# Side-chain swaps in a minibinder against a Desulfovibrio SPOR domain

The target was a SPOR domain-containing protein from Desulfovibrio.

Target sequence: ASNARNAATPSAAQNQGQAPGATATQEQLYDYVFQAAAFKGEDDANRLRKRLEGRGLRTRLQKSGKVQLVMINLRGTERDADNLREELKRMKLGAPIQTSKKAVPGKSRKTAR

Starting binder: SEFERLVREFKREYRRLKKAAQSGGSDIEEIYMKLFDIVSKLKKLMKKDPKLRKEFEERNEDIAVFYYSLSLSEED

This is the structural model for those sequences.
Amino acid sequence: ASNARNAATPSAAQNQGQAPGATATQEQLYDYVFQAAAFKGEDDANRLRKRLEGRGLRTRLQKSGKVQLVMINLRGTERDADNLREELKRMKLGAPIQTSKKAVPGKSRKTAR
Amino acid sequence: SEFERLVREFKREYRRLKKAAQSGGSDIEEIYMKLFDIVSKLKKLMKKDPKLRKEFEERNEDIAVFYYSLSLSEED
């Protein structure tokens, strides 16, 4: 429903409020999940987690049988996600696999302060 | 050649991994174990012939970055 403009059935000039979730500042927030790396050993995986958390990233360890997956949880804009991808490439961690991207309900980006 | 075959298989398994990870797939462990095995074999070939490593890195830049991430998990 794009449309709340019905509130003021004015002429066409008055349907300006038609940008639903119009990132009033163009930046929608998402909850991303990235799979950043995989290790056979838990110690190596946690060592990477500490490096990533030291850079301000939220991580978790996810087991898949004998494989330890380092996951990154990011709440941010698409620009934030792109910045993360570049940072991980510079760290020689490979391109992360985005496993989830969900719009944050009821929120568009408030201008970051 | 064996090198070219392993590189093709690596790319194939990497594509499978991306799809499985996005679907929350149950095959993640299986795919990673295959990838680790392929990396081990590629590592041995590149050790014997350093020109292969250079060719791999030059022609497969994005894949090479992922390859190195898996090499970090080699314990031996």

All structures and binding changes described here were computational predictions, and none was checked by experiment.

## 1. Position 14

The swap p.Tyr14Trp left predicted affinity essentially unchanged, so the starting binder remained the reference. In helix 1, tyrosine had only grazed target Ala95, and tryptophan found no steady partner. Binder Val65 gained packing against target Lys92, without evident benefit.

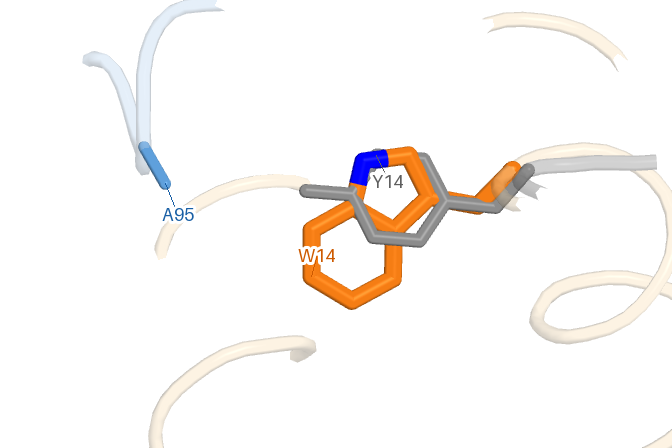
Binder p.Tyr14Trp near target Ala95, with the old side chain gray, the new one orange and target residues blue. The close-ups each come from a single predicted structure, whose polar contacts are dashed; a bond that most other predictions lack is treated as absent in the text.

## 2. Position 65

With p.Val65Gly in helix 4, predicted affinity increased, and this candidate became the reference. Valine had rested on target Gly94, whereas glycine only brushed the Lys92–Gly94 loop. Binder Ser73 gained a hydrogen bond to the target's Lys40 backbone, suggesting that removing bulk let the helix settle differently.

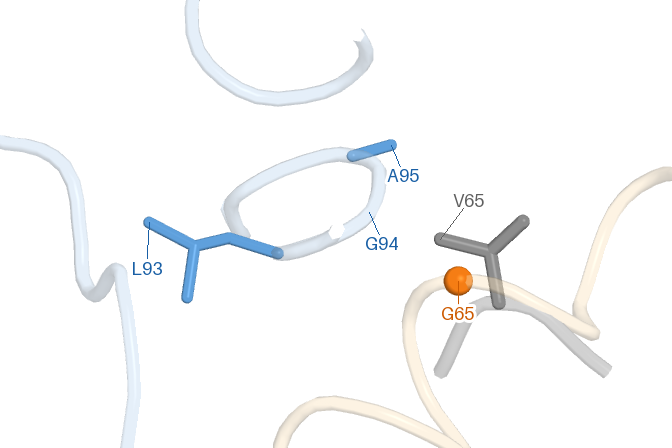
Binder p.Val65Gly beside target Leu93, Gly94 and Ala95.

## 3. Position 55

The swap p.Glu55Ala was computed to be neutral and was not kept. Neither side chain at this helix 3 position made steady contact with the target.

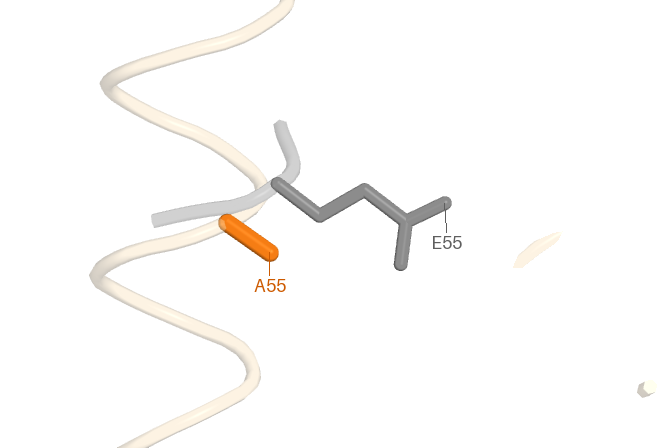
Binder p.Glu55Ala, with no target residue near enough to draw.

## 4. Positions 32 and 74

Combining p.Tyr32Glu and p.Glu74Ala gave a much poorer predicted binder. Tyr32, in helix 2, had hydrogen-bonded to target Gln35 and packed against Gln35, Ala38, Val67 and Leu69. Glutamate kept the bond, but packed only against Val67. In helix 4, Ala74 lost the salt bridge to target Lys40. Either loss could have mattered.

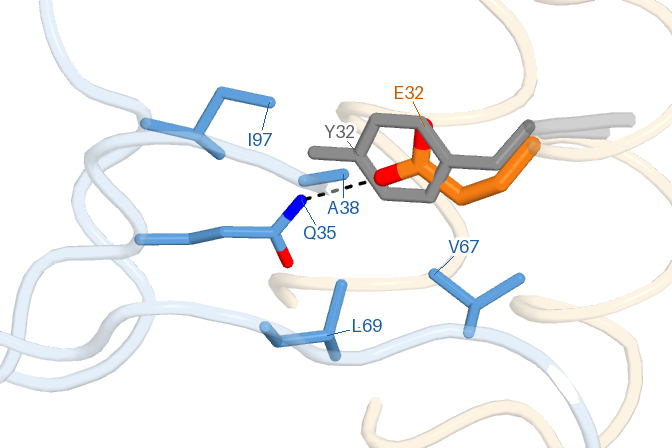
Binder p.Tyr32Glu with target Gln35, Ala38, Val67, Leu69 and Ile97.

## 5. Position 17

For p.Leu17Tyr, predicted affinity decreased sharply. Leucine in helix 1 had packed against target Ile97. The candidate could not be placed reliably on the target, so crowding by the larger ring was only a possible explanation.

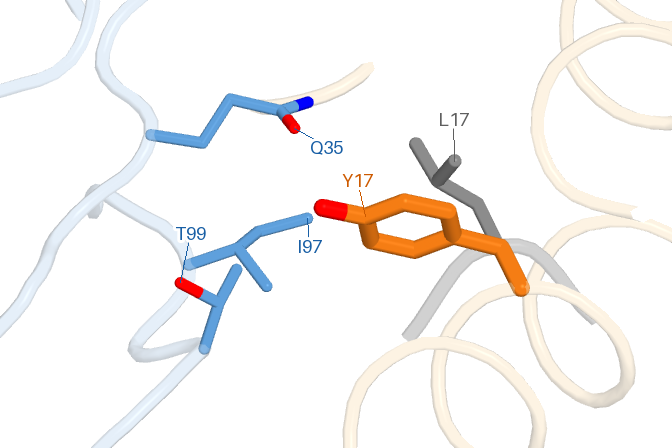
Binder p.Leu17Tyr near target Gln35, Ile97 and Thr99.

## 6. Positions 68 and 73

The helix 4 pair p.Tyr68Ser and p.Ser73Gln was computed to be favorable and entered the reference. Tyr68 had scarcely reached target Lys92, while serine packed against it and hydrogen-bonded to its backbone. Gln73 preserved Ser73's packing on target Phe39 and bond to the Lys40 backbone, and added packing on Lys40. Together they apparently outweighed the loss of binder Glu74's salt bridge, though neither swap was isolated.

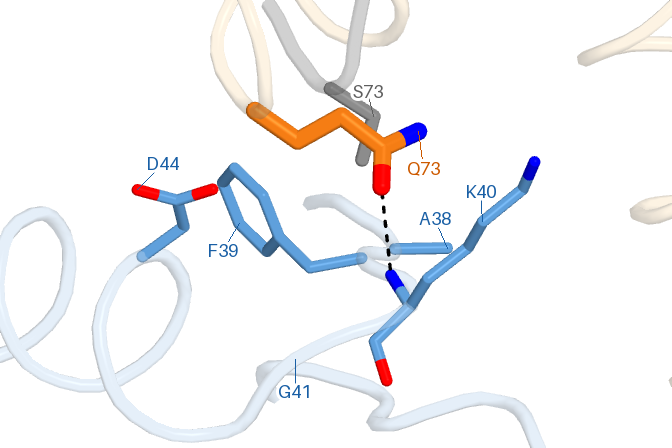
Binder p.Ser73Gln with target Ala38, Phe39, Lys40, Gly41 and Asp44.

## 7. Position 29

The swap p.Glu29Phe was computed to be strongly unfavorable. Glutamate in helix 2 had lain against target Gly65 and Lys66, hydrogen-bonding to the Lys66 backbone. Phenylalanine covered Ser64 through Val67 and bonded to Ser64 through its own backbone, but lost the Lys66 bond. Binder Ala21, Ser68 and Leu72 also lost packing, which a new bond from binder Gln22 to the target's Gln98 backbone apparently could not offset.

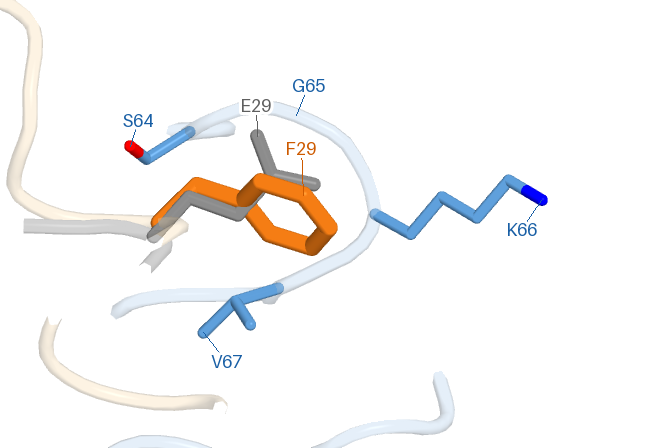
Binder p.Glu29Phe against target Ser64, Gly65, Lys66 and Val67.

## 8. Positions 29 and 74

Predicted affinity decreased greatly with p.Glu29Tyr and p.Glu74Asn together. Tyrosine made the same contacts as phenylalanine and likewise lacked the Lys66 bond. Position 74 stayed marginal, skimming target Lys40 instead of Asp44. Binder Ser68 let go of target Lys92, and binder Phe36 of target Phe39. The resemblance to the previous candidate pointed toward position 29, without clearing Asn74.

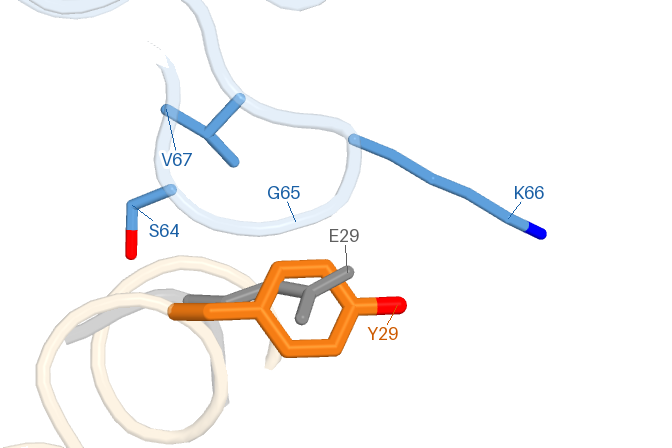
Binder p.Glu29Tyr against target Ser64, Gly65, Lys66 and Val67.

## 9. Position 74

The candidate carrying p.Glu74Val was a poorer predicted binder. Glutamate had only brushed target Asp44, and valine had no steady contact. The cost may have been indirect, since binder Phe36 lost packing on target Ala38 and Phe39, and binder Ala21 on target Ile97.

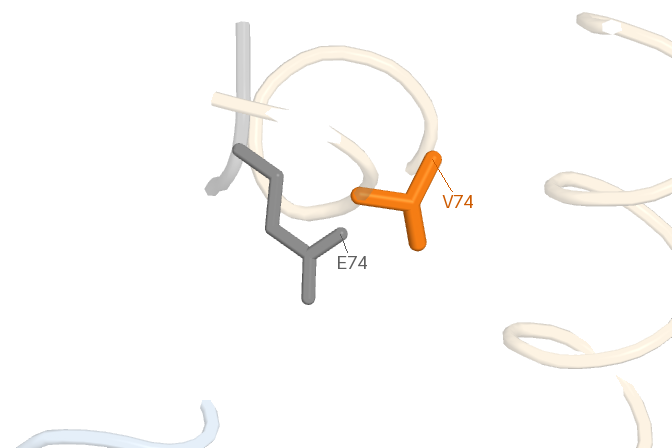
Binder p.Glu74Val, with the old binder overlaid on the new pose and no target residue near enough to draw.

## 10. Position 68

With p.Ser68Pro, predicted affinity decreased. Proline packed against target Gly94, giving up serine's packing and hydrogen bond at Lys92, and binder Ser69 left target Leu93. New contacts, including a backbone bond between binder Gly65 and target Ala95, seemingly did not compensate. Proline cannot donate a hydrogen bond and may also have strained helix 4.

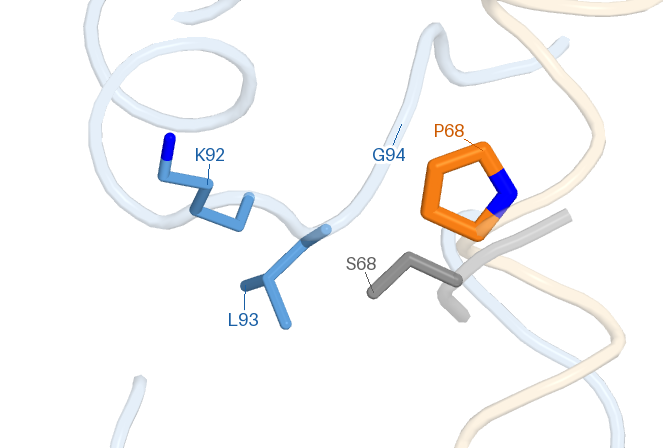
Binder p.Ser68Pro beside target Lys92, Leu93 and Gly94.

## 11. Positions 17 and 28

Together, p.Leu17Phe and p.Ile28Leu were computed to be very unfavorable. Phe17 still packed against target Ile97, but neighboring binder Lys18 no longer did. In helix 2, Ile28 had packed on target Leu69, whereas leucine merely grazed Ser64. The Ser68 bond to target Lys92 also disappeared. Hydrophobic character alone seemed insufficient, although the responsible swap remained uncertain.

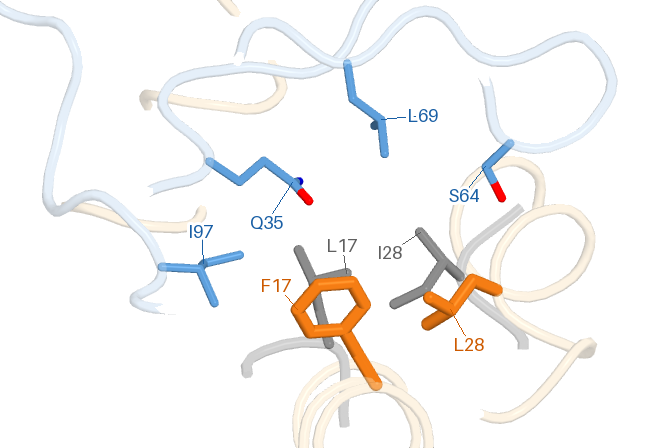
Binder p.Leu17Phe and p.Ile28Leu with target Gln35, Ser64, Leu69 and Ile97.

## 12. Position 22

Predicted affinity held steady with p.Gln22Glu, and the reference stayed. Glutamine in helix 1 had lightly touched target Ile97, Gln98 and Thr99, and glutamate just reached Gln98. This peripheral site appeared to tolerate a negative charge.

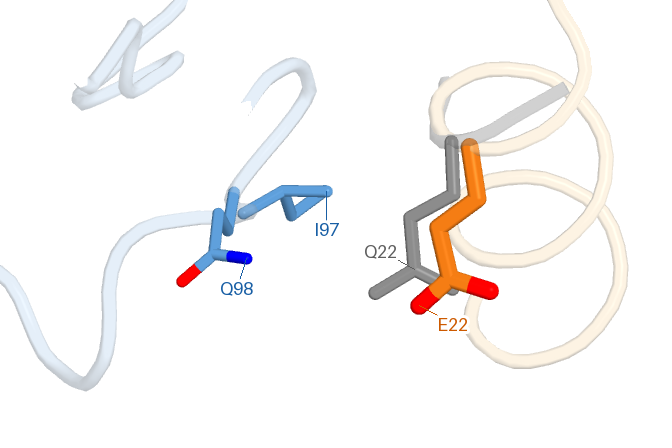
Binder p.Gln22Glu near target Ile97 and Gln98.

## 13. Positions 22 and 29

Pairing p.Gln22Tyr with p.Glu29Arg produced a far poorer predicted binder. Tyr22 remained peripheral, near target Gln98. Arg29 packed only on target Ser64, abandoning Gly65 and Lys66. Every replacement of Glu29 had now lost the Lys66 backbone bond, a plausible shared cause, though Tyr22 may have contributed here.

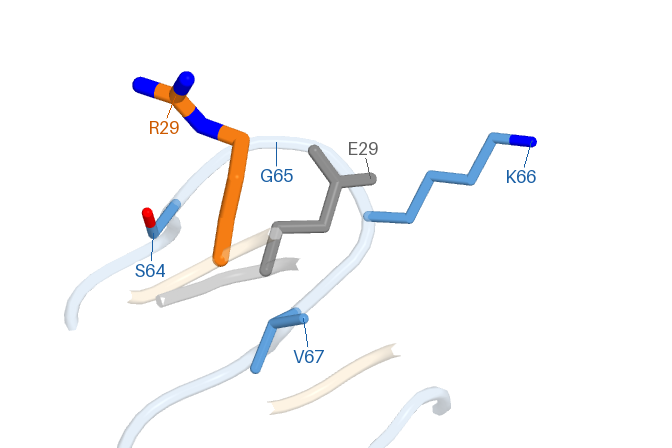
Binder p.Glu29Arg with target Ser64, Gly65, Lys66 and Val67.

## 14. Position 73

The swap p.Gln73Val brought a large decrease in predicted affinity. Valine retained packing on target Phe39 but lost both the packing and the backbone hydrogen bond at Lys40. Binder Ser68 also stopped packing on target Lys92. Position 73 appeared to need a polar group, which both serine and glutamine had supplied.

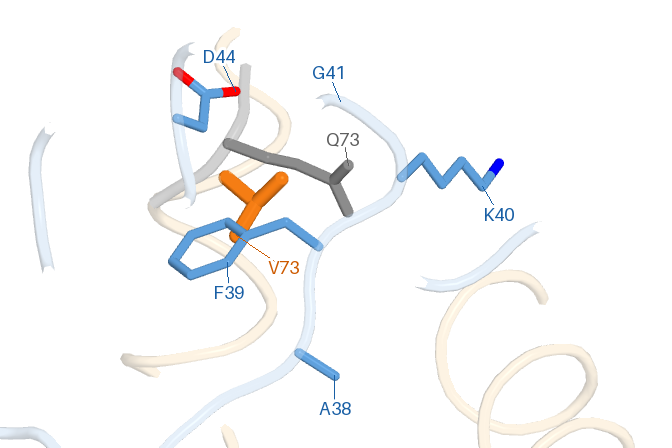
Binder p.Gln73Val with target Ala38, Phe39, Lys40, Gly41 and Asp44.

## 15. Position 74

Predicted affinity increased with p.Glu74Phe, which joined the reference. Phenylalanine replaced glutamate's faint touch on target Asp44 with no steady contact. Elsewhere, binder Tyr32, Met33 and Phe36 gained packing on target Gln35, Lys66 and Val67, respectively, while binder Ala21 and Ser68 lost some. Since valine had also removed the charge yet fared worse, local contacts did not explain the gain.

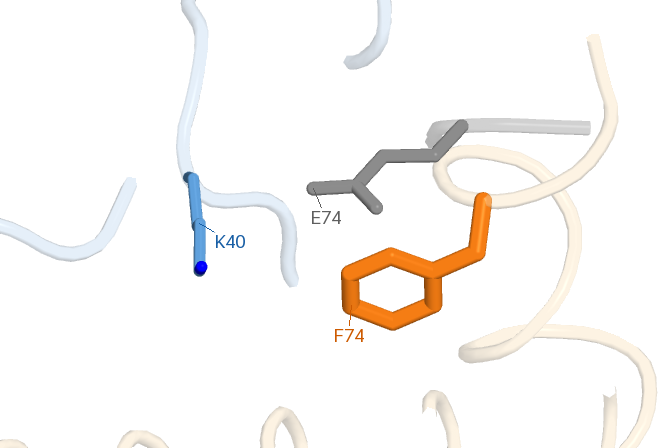
Binder p.Glu74Phe near target Lys40.

## 16. Position 73

The candidate with p.Gln73Asn was a comparable predicted binder and was not adopted. In the updated reference, Gln73 hydrogen-bonded to the backbones of target Ala38 and Lys40. The shorter asparagine kept both bonds and the Phe39 packing, losing Asp44, while binder Tyr32 and Met33 shed some packing. The amide seemed to matter more than its reach.

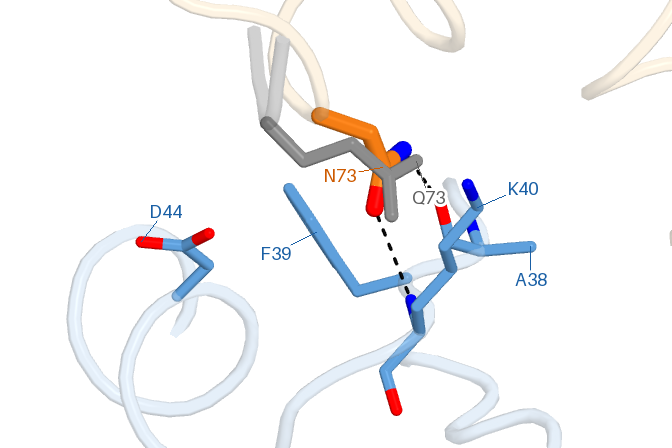
Binder p.Gln73Asn with target Ala38, Phe39, Lys40 and Asp44.

## 17. Position 32

On its own, p.Tyr32Arg was computed to be highly unfavorable. No dependable pose emerged, so arginine's contacts were unknown. Tyrosine had bonded to target Gln35 while covering Ala38, Val67 and Leu69. Together with the earlier glutamate candidate, this suggested that the largely nonpolar patch suited an aromatic ring better than either charge.

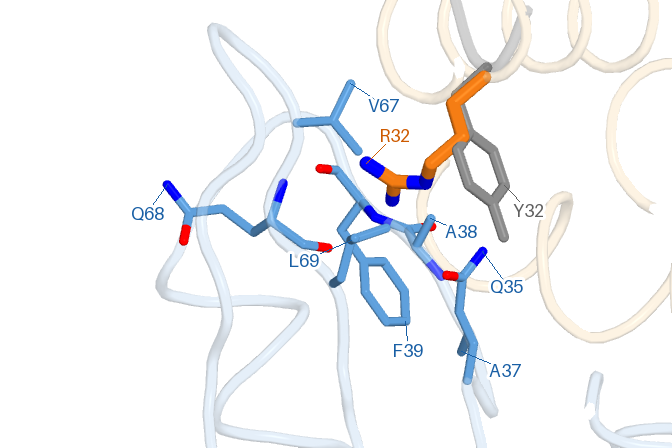
Binder p.Tyr32Arg overlaid on the earlier design's pose, with target Gln35, Ala37, Ala38, Phe39, Val67, Gln68 and Leu69.

## 18. Position 70

The swap p.Leu70Val made little difference to predicted affinity and was not kept. Leucine in helix 4 had packed on target Ala38, which the shorter valine no longer reached steadily. Contacts around helices 1 and 2 were both gained and lost, and the Leu70 contact appeared dispensable.

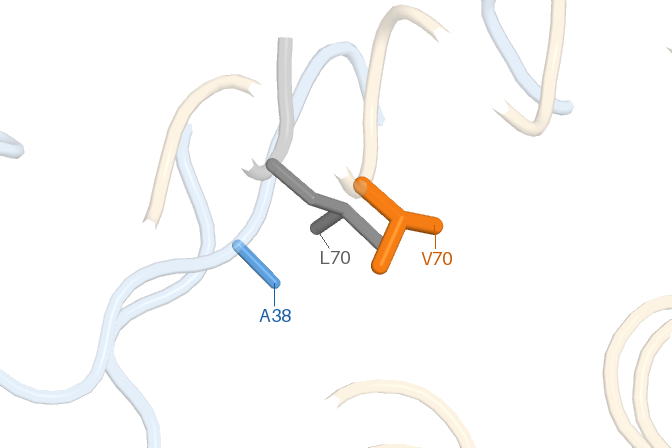
Binder p.Leu70Val near target Ala38.

## The final design and the target's preferences

The best design was candidate 15, carrying p.Val65Gly, p.Tyr68Ser, p.Ser73Gln and p.Glu74Phe. It was a far better predicted binder than the start, with a confidently modelled interface.

Final binder: SEFERLVREFKREYRRLKKAAQSGGSDIEEIYMKLFDIVSKLKKLMKKDPKLRKEFEERNEDIAGFYSSLSLQFED

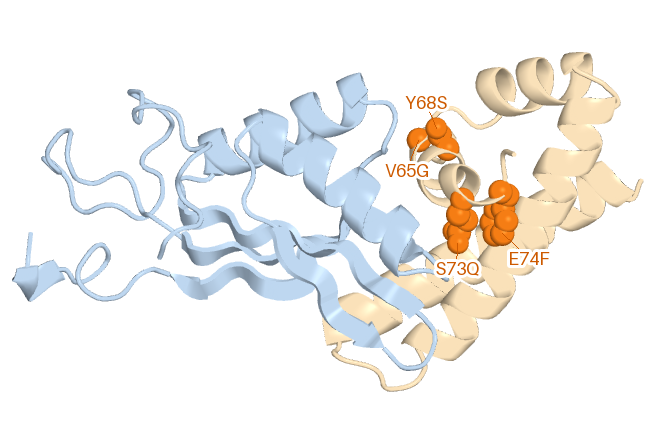
The final complex, with the target pale blue, the binder pale orange and side chains differing from the start shown as orange spheres.

The predictions favored nonpolar packing on the target's strands, combined with hydrogen bonds to its exposed backbone. In binder helix 2, that meant Tyr32 over target Gln35, Ala38, Val67 and Leu69, and Glu29 bonded to the Lys66 backbone. Binder Met33 and Phe36, never swapped, extended this surface to target Phe39 and Lys40. In helix 1, leucine was preferred at position 17, against target Ile97.

In helix 4, the predictions favored glycine at 65, a small hydrogen-bonding serine at 68 beside target Lys92, and glutamine or asparagine at 73 for the Ala38 and Lys40 backbones. Phenylalanine was favored at 74 for unclear reasons, while positions 14, 22, 55 and 70 each tolerated the swap tested alone. The computed results argued against rings at 17, rings or arginine at 29, charge at 32, proline at 68, and valine at 73 or 74, though some of that evidence came from paired swaps.